Researcher: An aspartate in a loop lies amid this site on a methyltransferase type 11 domain-containing protein from the TACK group.

The target: MCNIAVIEFFHHYAEVDEFKDKVVLEIGSKYVNGSVRPFIEKFLKPKLYIGIDLEPGLYVDIVTTAEAATNIFGVNRFDVVISTEVIEHVYDWQRVINAIKEVLKPGGYIYI

The starting nanobody: EVQLVESGGGLVQAGGSLRLSCVASGITLENYTLAWYRQPPGNERDWVATIAQDLTFYADSVKGRFTVSRDNAKNTLYLQMNSLEPEDTATYYCWDTRGDIWGQGTLVTVSS

Structure prediction before any mutation:
């Protein structure tokens, strides 16, 4: 889930070289009231953008939990992980953080 | 207008194989992330597999038995299903996650 403040944050602060030709994972990607994905894909031009969420819907490429990401994707696969507003809603946030660390490449970026 | 048409479903005995096809129009599959979902009788749709560029991802329940692929010349997505089990019985759908477009589905029935 993504609100307008998060979208405006990306409009103002995300840089092309952080995303261009990069492999991006968005956790909690289902469209509800807005999404950063159209902006990132259209203007920042990542190589690949994958969204995951617990339920199917617009911008959900794979229905899975954040904790399962390493099993699905493997380790050191993503240059950027976006996980807006997800951690405040999960019981075992440490497992989510560990999964993010595992799928993220060394030197990769996290947007939380 | 984007259209997705599934075919290849049918009745098969446990241990058997089927190949499903999804013919797309209105999009070029090479540039899109597409997924296979299935809806068992009386249940919700479950994610099966996703192909994004040349990368493929699978649900744990089908990993090692199912293979997703695409033929860009025919603008067609395939799902090769091997070692079928009665639990694989479902209507199978292909889905364009960015446009929220579902096909009509093709029924697969696996008898014991």
């Amino acid at each position: 889930m993504c609100n307008i403040a998060v979208i405006e944050f990306f409009h103002h602060y995300a840089e092309v070289d952080e995303f261009k030709d990069k492999v991006v994972l968005e956790i909690g990607s289902k469209y509800v009231n807005g999404s950063v994905r159209p902006f990132i894909e259209k203007f920042l031009k990542p190589k690949l953008y994958i969204g995951i969420d617990l339920e199917p819907g617009l911008y959900v490429d794979i229905v899975t939990t954040a904790e399962a990401a390493t099993n699905i994707f493997g380790v050191n696969r993503f240059d950027v992980v976006i996980s807006t507003e997800v951690i405040e809603h999960v019981y075992d946030w440490q497992r989510v953080i560990n999964a993010i660390k595992e799928v993220l490449k060394p030197g990769g970026y996290i947007y939380i | 207008e984007v259209q997705l048409v599934e075919s290849g479903g049918g009745l098969v005995q446990a241990g058997g194989s089927l190949r499903l096809s999804c013919v797309a129009s209105g999009i070029t599959l090479e540039n899109y992330t597409l997924a296979w979902y299935r809806q068992p009788p009386g249940n919700e749709r479950d994610w099966v597999a996703t192909i994004a560029q040349d990368l493929t991802f699978y649900a744990d329940s089908v990993k090692g038995r199912f293979t997703v692929s695409r033929d860009n010349a025919k603008n067609t997505l395939y799902l090769q299903m091997n070692s079928l089990e009665p639990e694989d019985t479902a209507t199978y759908y292909c889905w364009d996650t960015r446009g929220d477009i579902w096909g009509q589905g093709t029924l697969v029935t696996v008898s014991s």

Modeller: That is the target's Asp61, met by binder Thr33, Thr50 and Thr97. Nearby, binder Phe57 rests on a hydrophobic target patch of Ile50, Ile62, Ile72 and Phe73. All structures and outcomes here are predictions, not measurements.

Researcher: What follows from swapping the binder's alanine 52 to serine in CDR2, with threonine 97 to alanine and arginine 98 to histidine in CDR3?

Modeller: Binding becomes far less likely, by the model, and no reliable pose emerges. Losing Thr97's hydrogen bond to target Asp61 and Arg98's salt bridge to target Glu41 may be why.

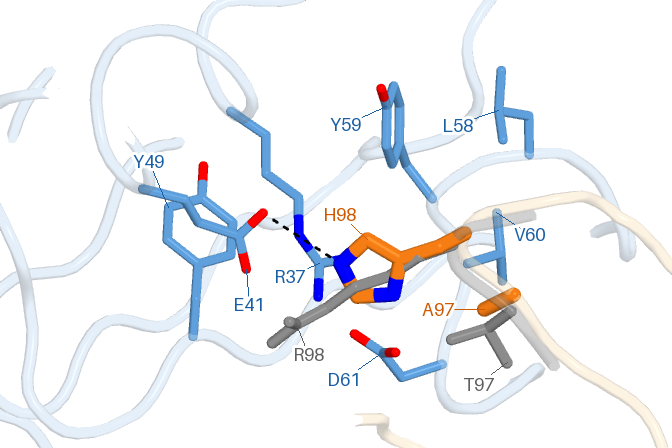
Threonine 97 to alanine and arginine 98 to histidine (old gray, new orange) near target Glu41 and Asp61 (blue). These views use one predicted model apiece and draw its polar contacts as dashes; the text follows the consensus of the predictions, so the two can differ.

Researcher: And threonine 33 to alanine in CDR1, with threonine 97 to aspartate and aspartate 100 to serine in CDR3?

Modeller: The model finds this much less likely to bind and cannot place it confidently. Binder Asp97 might repel target Asp61.

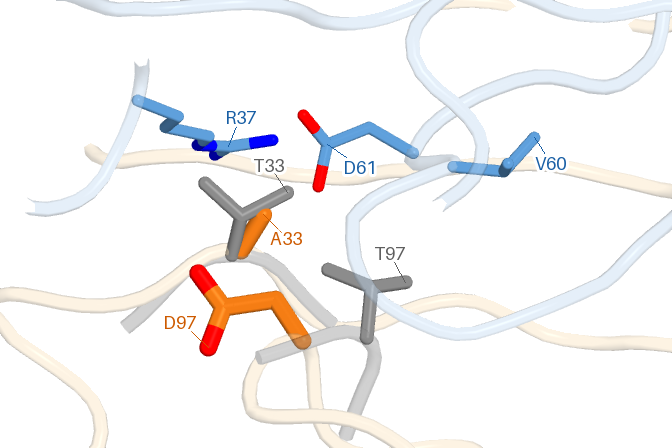
Threonine 97 to aspartate and threonine 33 to alanine, overlaid on the earlier pose, near target Asp61.

Researcher: Threonine 33 to serine with arginine 98 to glutamine?

Modeller: Far less likely to bind, by the model. The pose is uncertain, but neutral glutamine cannot keep the salt bridge to target Glu41.

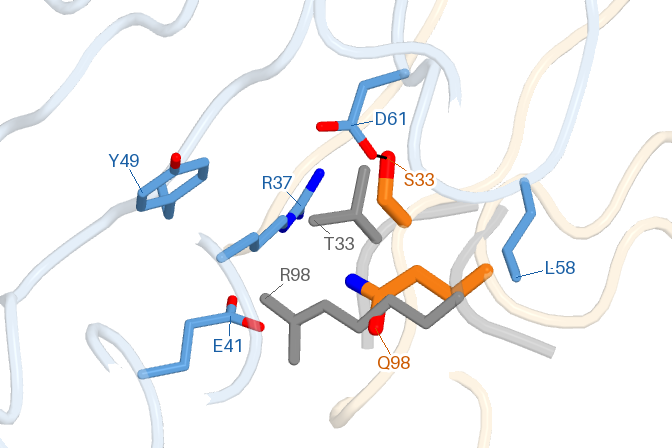
Arginine 98 to glutamine and threonine 33 to serine near target Glu41 and Asp61.

Researcher: What about threonine 33 to histidine, CDR2's glutamine 53 to phenylalanine and threonine 97 to lysine?

Modeller: Binding is predicted to be far less likely, with no dependable placement. Larger side chains may crowd target Asp61, where both threonines fit.

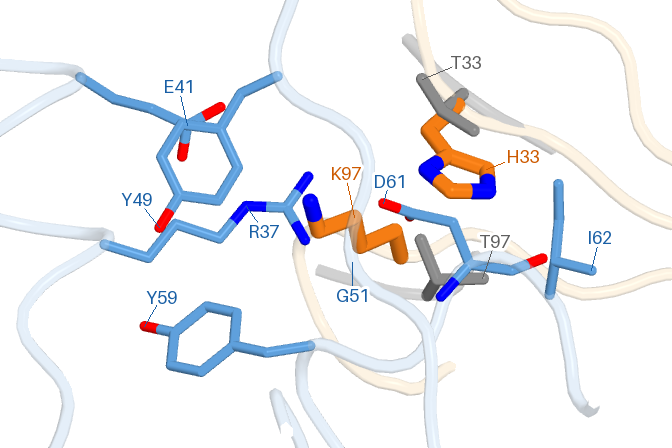
Threonine 97 to lysine and threonine 33 to histidine, overlaid on the earlier pose, near target Asp61.

Researcher: Threonine 33 to lysine, threonine 97 to isoleucine and aspartate 100 to glutamine?

Modeller: This variant is modelled as much less likely to bind, its position unresolved. Isoleucine branches like threonine but lacks a hydroxyl for target Asp61, which may matter.

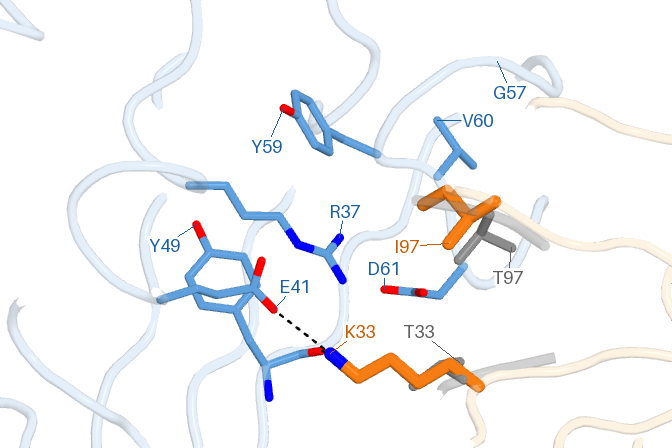
Threonine 97 to isoleucine and threonine 33 to lysine near target Tyr59 and Asp61.

Researcher: Glutamine 53 to tryptophan with aspartate 100 to isoleucine?

Modeller: By the model, it is far less likely to bind. Binder Gln53 originally hydrogen-bonds to target Lys47's backbone and Asp100 grazes target Leu58, but without a trustworthy new pose the cause is unclear.

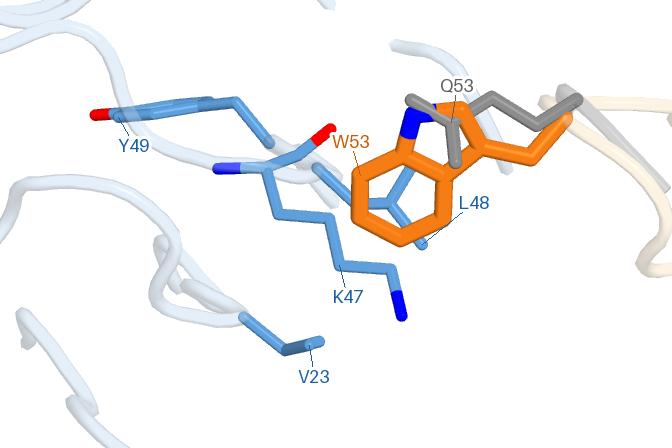
Glutamine 53 to tryptophan, overlaid on the earlier pose, near target Lys47 and Leu48.

Researcher: How about alanine 52 to arginine, arginine 98 to asparagine and aspartate 100 to tyrosine?

Modeller: The model makes binding much less likely and settles on no pose. Asparagine forfeits the charge pairing with target Glu41, and arginine may suit target Leu48 poorly.

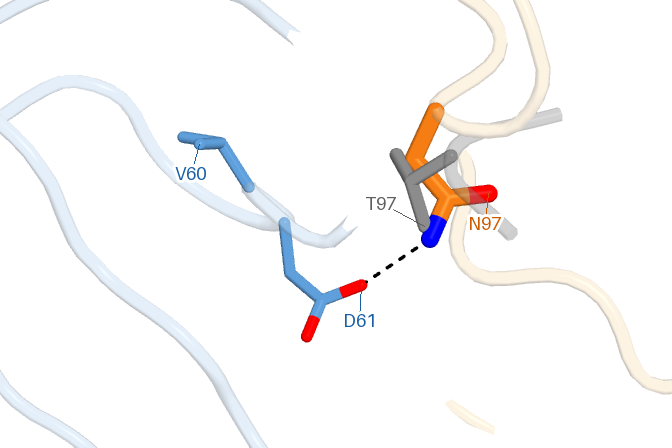
Threonine 97 to asparagine near target Val60 and Asp61.

Researcher: And glutamine 53 to lysine with threonine 97 to asparagine?

Modeller: It is far less likely to bind in the prediction, with no clear pose. Both original residues hydrogen-bond to the target, and their polar replacements may have the wrong reach. The starting nanobody remains the working design.

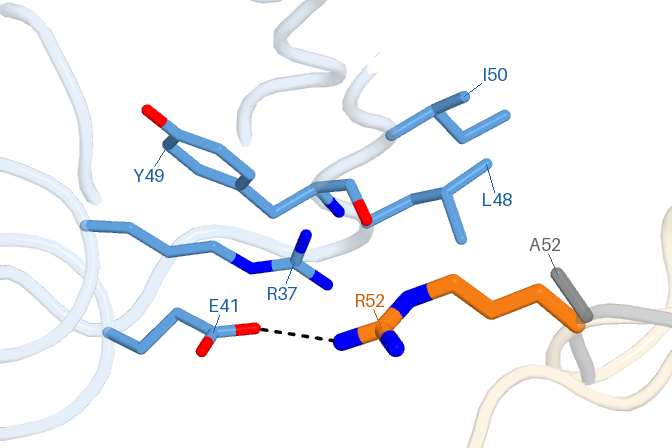
Alanine 52 to arginine near target Leu48 and Ile50.

Researcher: Phenylalanine 57 to tryptophan in CDR2, with aspartate 100 to glutamate?

Modeller: This is more likely to bind, by the model, and becomes the working design. Tryptophan covers the same hydrophobic patch with a larger ring system, while the longer glutamate rests against target Leu58. Either could help, though binder Tyr37 loses target Val63.

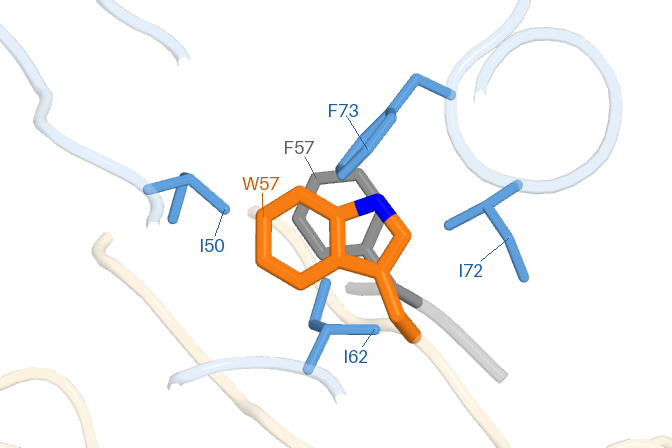
Phenylalanine 57 to tryptophan near target Ile50, Ile62, Ile72 and Phe73.

Researcher: Threonine 33 to serine, CDR2's leucine 55 to aspartate and threonine 97 to histidine?

Modeller: The model rates binding more likely, so all three carry forward. Binder Ser33 trades packing for a hydrogen bond to target Asp61. Position 55 goes from brushing target Leu48 to a salt bridge with target Arg77. Binder His97 retains hydrogen bonds to target Tyr59 and Asp61 and packs more broadly along that loop.

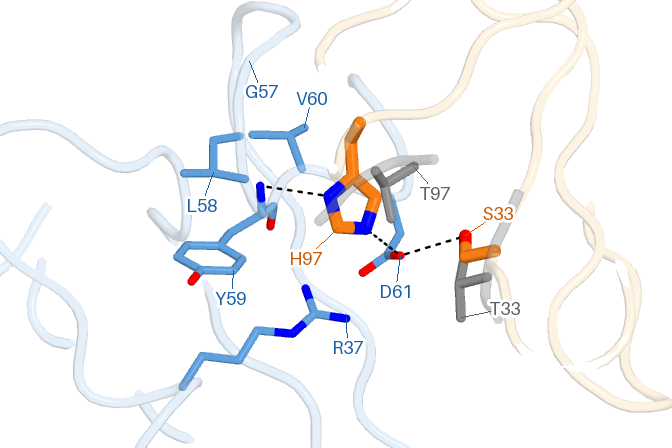
Threonine 97 to histidine and threonine 33 to serine near target Tyr59, Val60 and Asp61.

Researcher: Alanine 52 to isoleucine, glutamine 53 to glycine and CDR3's glycine 99 to alanine?

Modeller: Predicted as more likely to bind, this is the new working design. Isoleucine lies against target Leu48 and Asp61, where alanine only skims the surface. That may outweigh the hydrogen bonds lost at binder positions 53 and 100. Neither Gly53 nor Ala99 holds a lasting target contact.

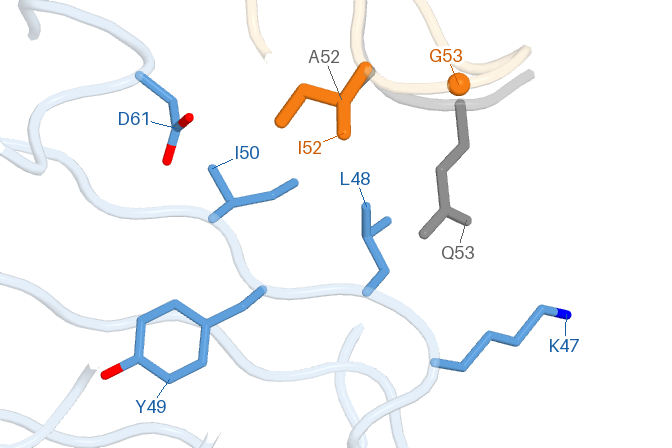
Alanine 52 to isoleucine and glutamine 53 to glycine near target Lys47, Leu48 and Asp61.

Researcher: Aspartate 55 to leucine, tryptophan 57 to phenylalanine and histidine 97 to threonine?

Modeller: Together they make binding far less likely, by the model. The salt bridge to target Arg77 goes, as do tryptophan's contact with target Leu48 and histidine's hydrogen bonds. Threonine touches only target Val60.

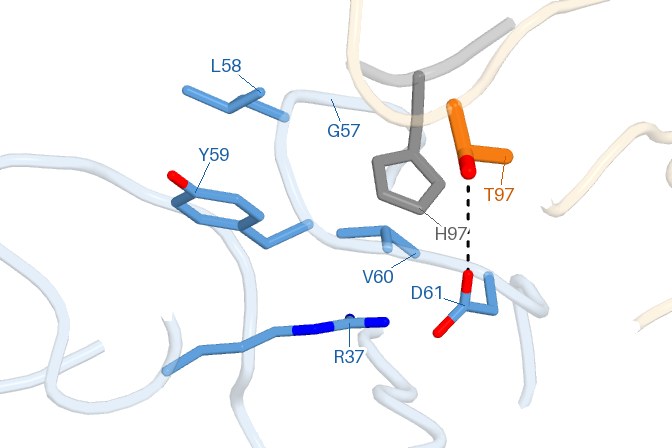
Histidine 97 to threonine near target Tyr59, Val60 and Asp61.

Researcher: Serine 33 to arginine with isoleucine 52 to valine?

Modeller: Much less likely to bind, the model says, although arginine replaces serine's hydrogen bond with salt bridges to target Glu41 and Asp61. It also approaches the target's positive Arg37, and binder positions 52 and 97 stop packing against Asp61, which may cost more.

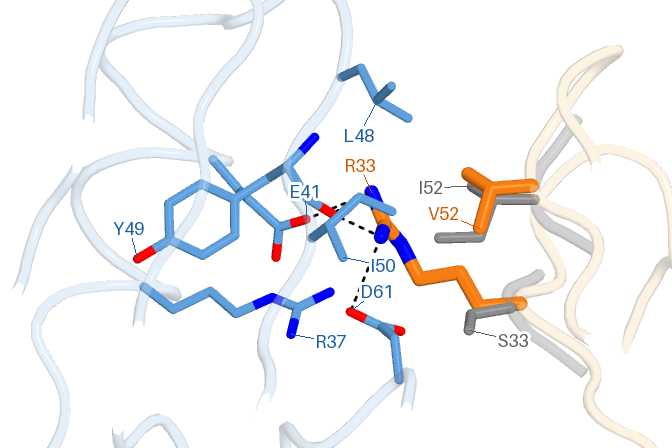
Serine 33 to arginine and isoleucine 52 to valine near target Arg37, Glu41 and Asp61.

Researcher: Serine 33 to asparagine, aspartate 55 to asparagine and glutamate 100 to tyrosine?

Modeller: The model judges this less likely to bind. Binder Asn33 still hydrogen-bonds to target Asp61, but binder His97 no longer does. The bridge to target Arg77 disappears, and tyrosine loses glutamate's contact with target Leu58.

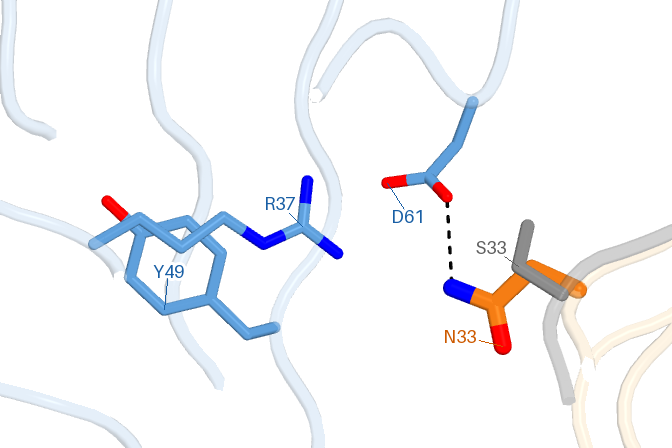
Serine 33 to asparagine near target Arg37 and Asp61.

Researcher: Tryptophan 57 to phenylalanine with histidine 97 to aspartate?

Modeller: Binding is less likely, by the model. The smaller ring misses target Leu48, while aspartate keeps a hydrogen bond to target Tyr59's backbone but puts negative charge beside target Asp61.

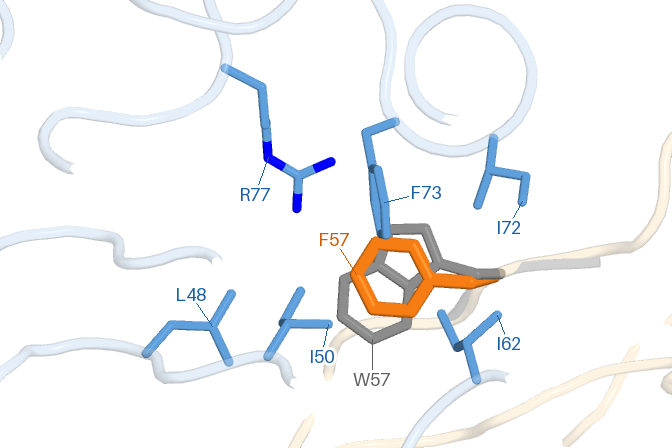
Tryptophan 57 to phenylalanine near target Leu48, Ile62 and Phe73.

Researcher: The framework's threonine 50 to valine, with arginine 98 to glutamate?

Modeller: This pair is predicted to be far less likely to bind. Valine still touches target Ile62 but has no hydroxyl for target Asp61's backbone, and the charge reversal removes the bridge to target Glu41.

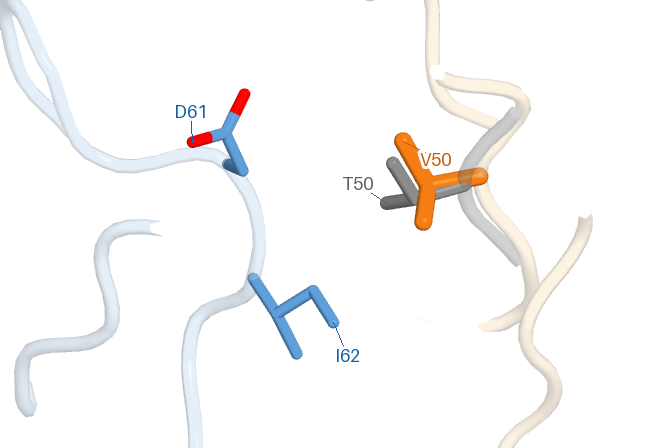
Threonine 50 to valine near target Asp61 and Ile62.

Researcher: Serine 33 to aspartate with threonine 50 to glutamine?

Modeller: In the model, binding becomes much less likely. Target Asp61 faces a like charge instead of serine's hydroxyl, and glutamine loses threonine's hydrogen bond to its backbone.

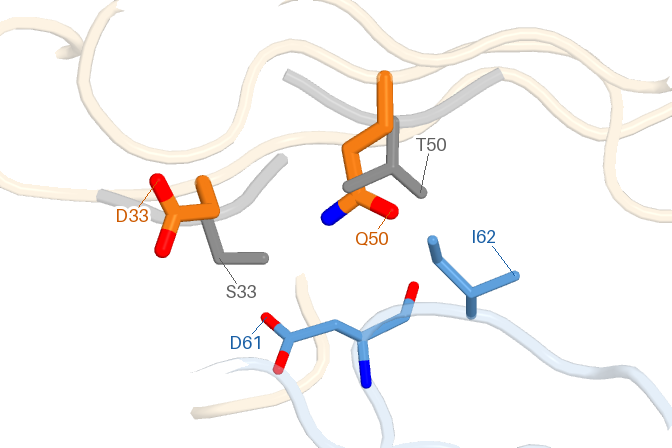
Threonine 50 to glutamine and serine 33 to aspartate near target Asp61 and Ile62.

Researcher: Serine 33 to leucine, aspartate 55 to tyrosine and arginine 98 to leucine?

Modeller: Far less likely to bind, by the model, with no credible pose. Giving up polar links to target Asp61, Arg77 and Glu41 is a plausible cause.

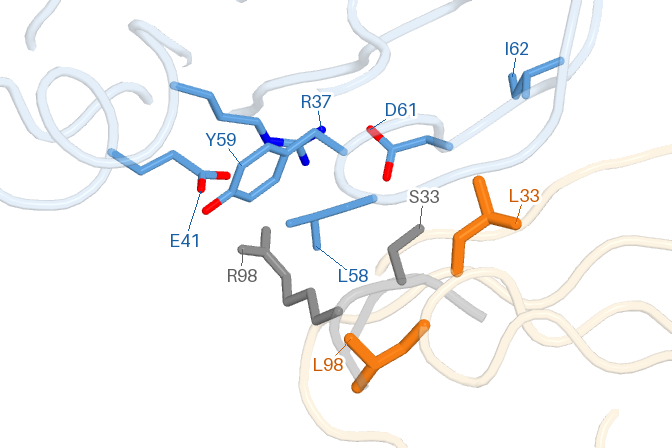
Arginine 98 to leucine and serine 33 to leucine near target Glu41 and Asp61.

Researcher: Which design is best overall?

Modeller: The working design with Ser33, Ile52, Gly53, Asp55, Trp57, His97, Ala99 and Glu100. By the model, it is far more likely to bind than the start, with moderate confidence in its interface.

Its sequence: EVQLVESGGGLVQAGGSLRLSCVASGITLENYSLAWYRQPPGNERDWVATIIGDDTWYADSVKGRFTVSRDNAKNTLYLQMNSLEPEDTATYYCWDHRAEIWGQGTLVTVSS

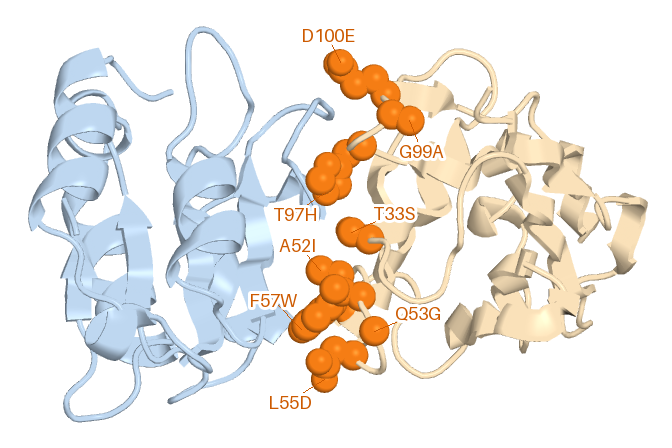
The whole final complex, target pale blue and binder pale orange, with changed side chains as orange spheres.

Researcher: What does this target want from a binder?

Modeller: The predictions favor surrounding target Asp61 with hydrogen-bond donors: small hydroxyl side chains at binder positions 33 and 50, and histidine at 97. They favor binder Trp47, Ile52 and Trp57 over the hydrophobic surface, with an acid at 55 for target Arg77 and arginine at 98 for target Glu41. They disfavor acids at 33 or 97, bulk at 33, and losing either salt bridge. Since the swaps come in groups, each position's share remains an inference.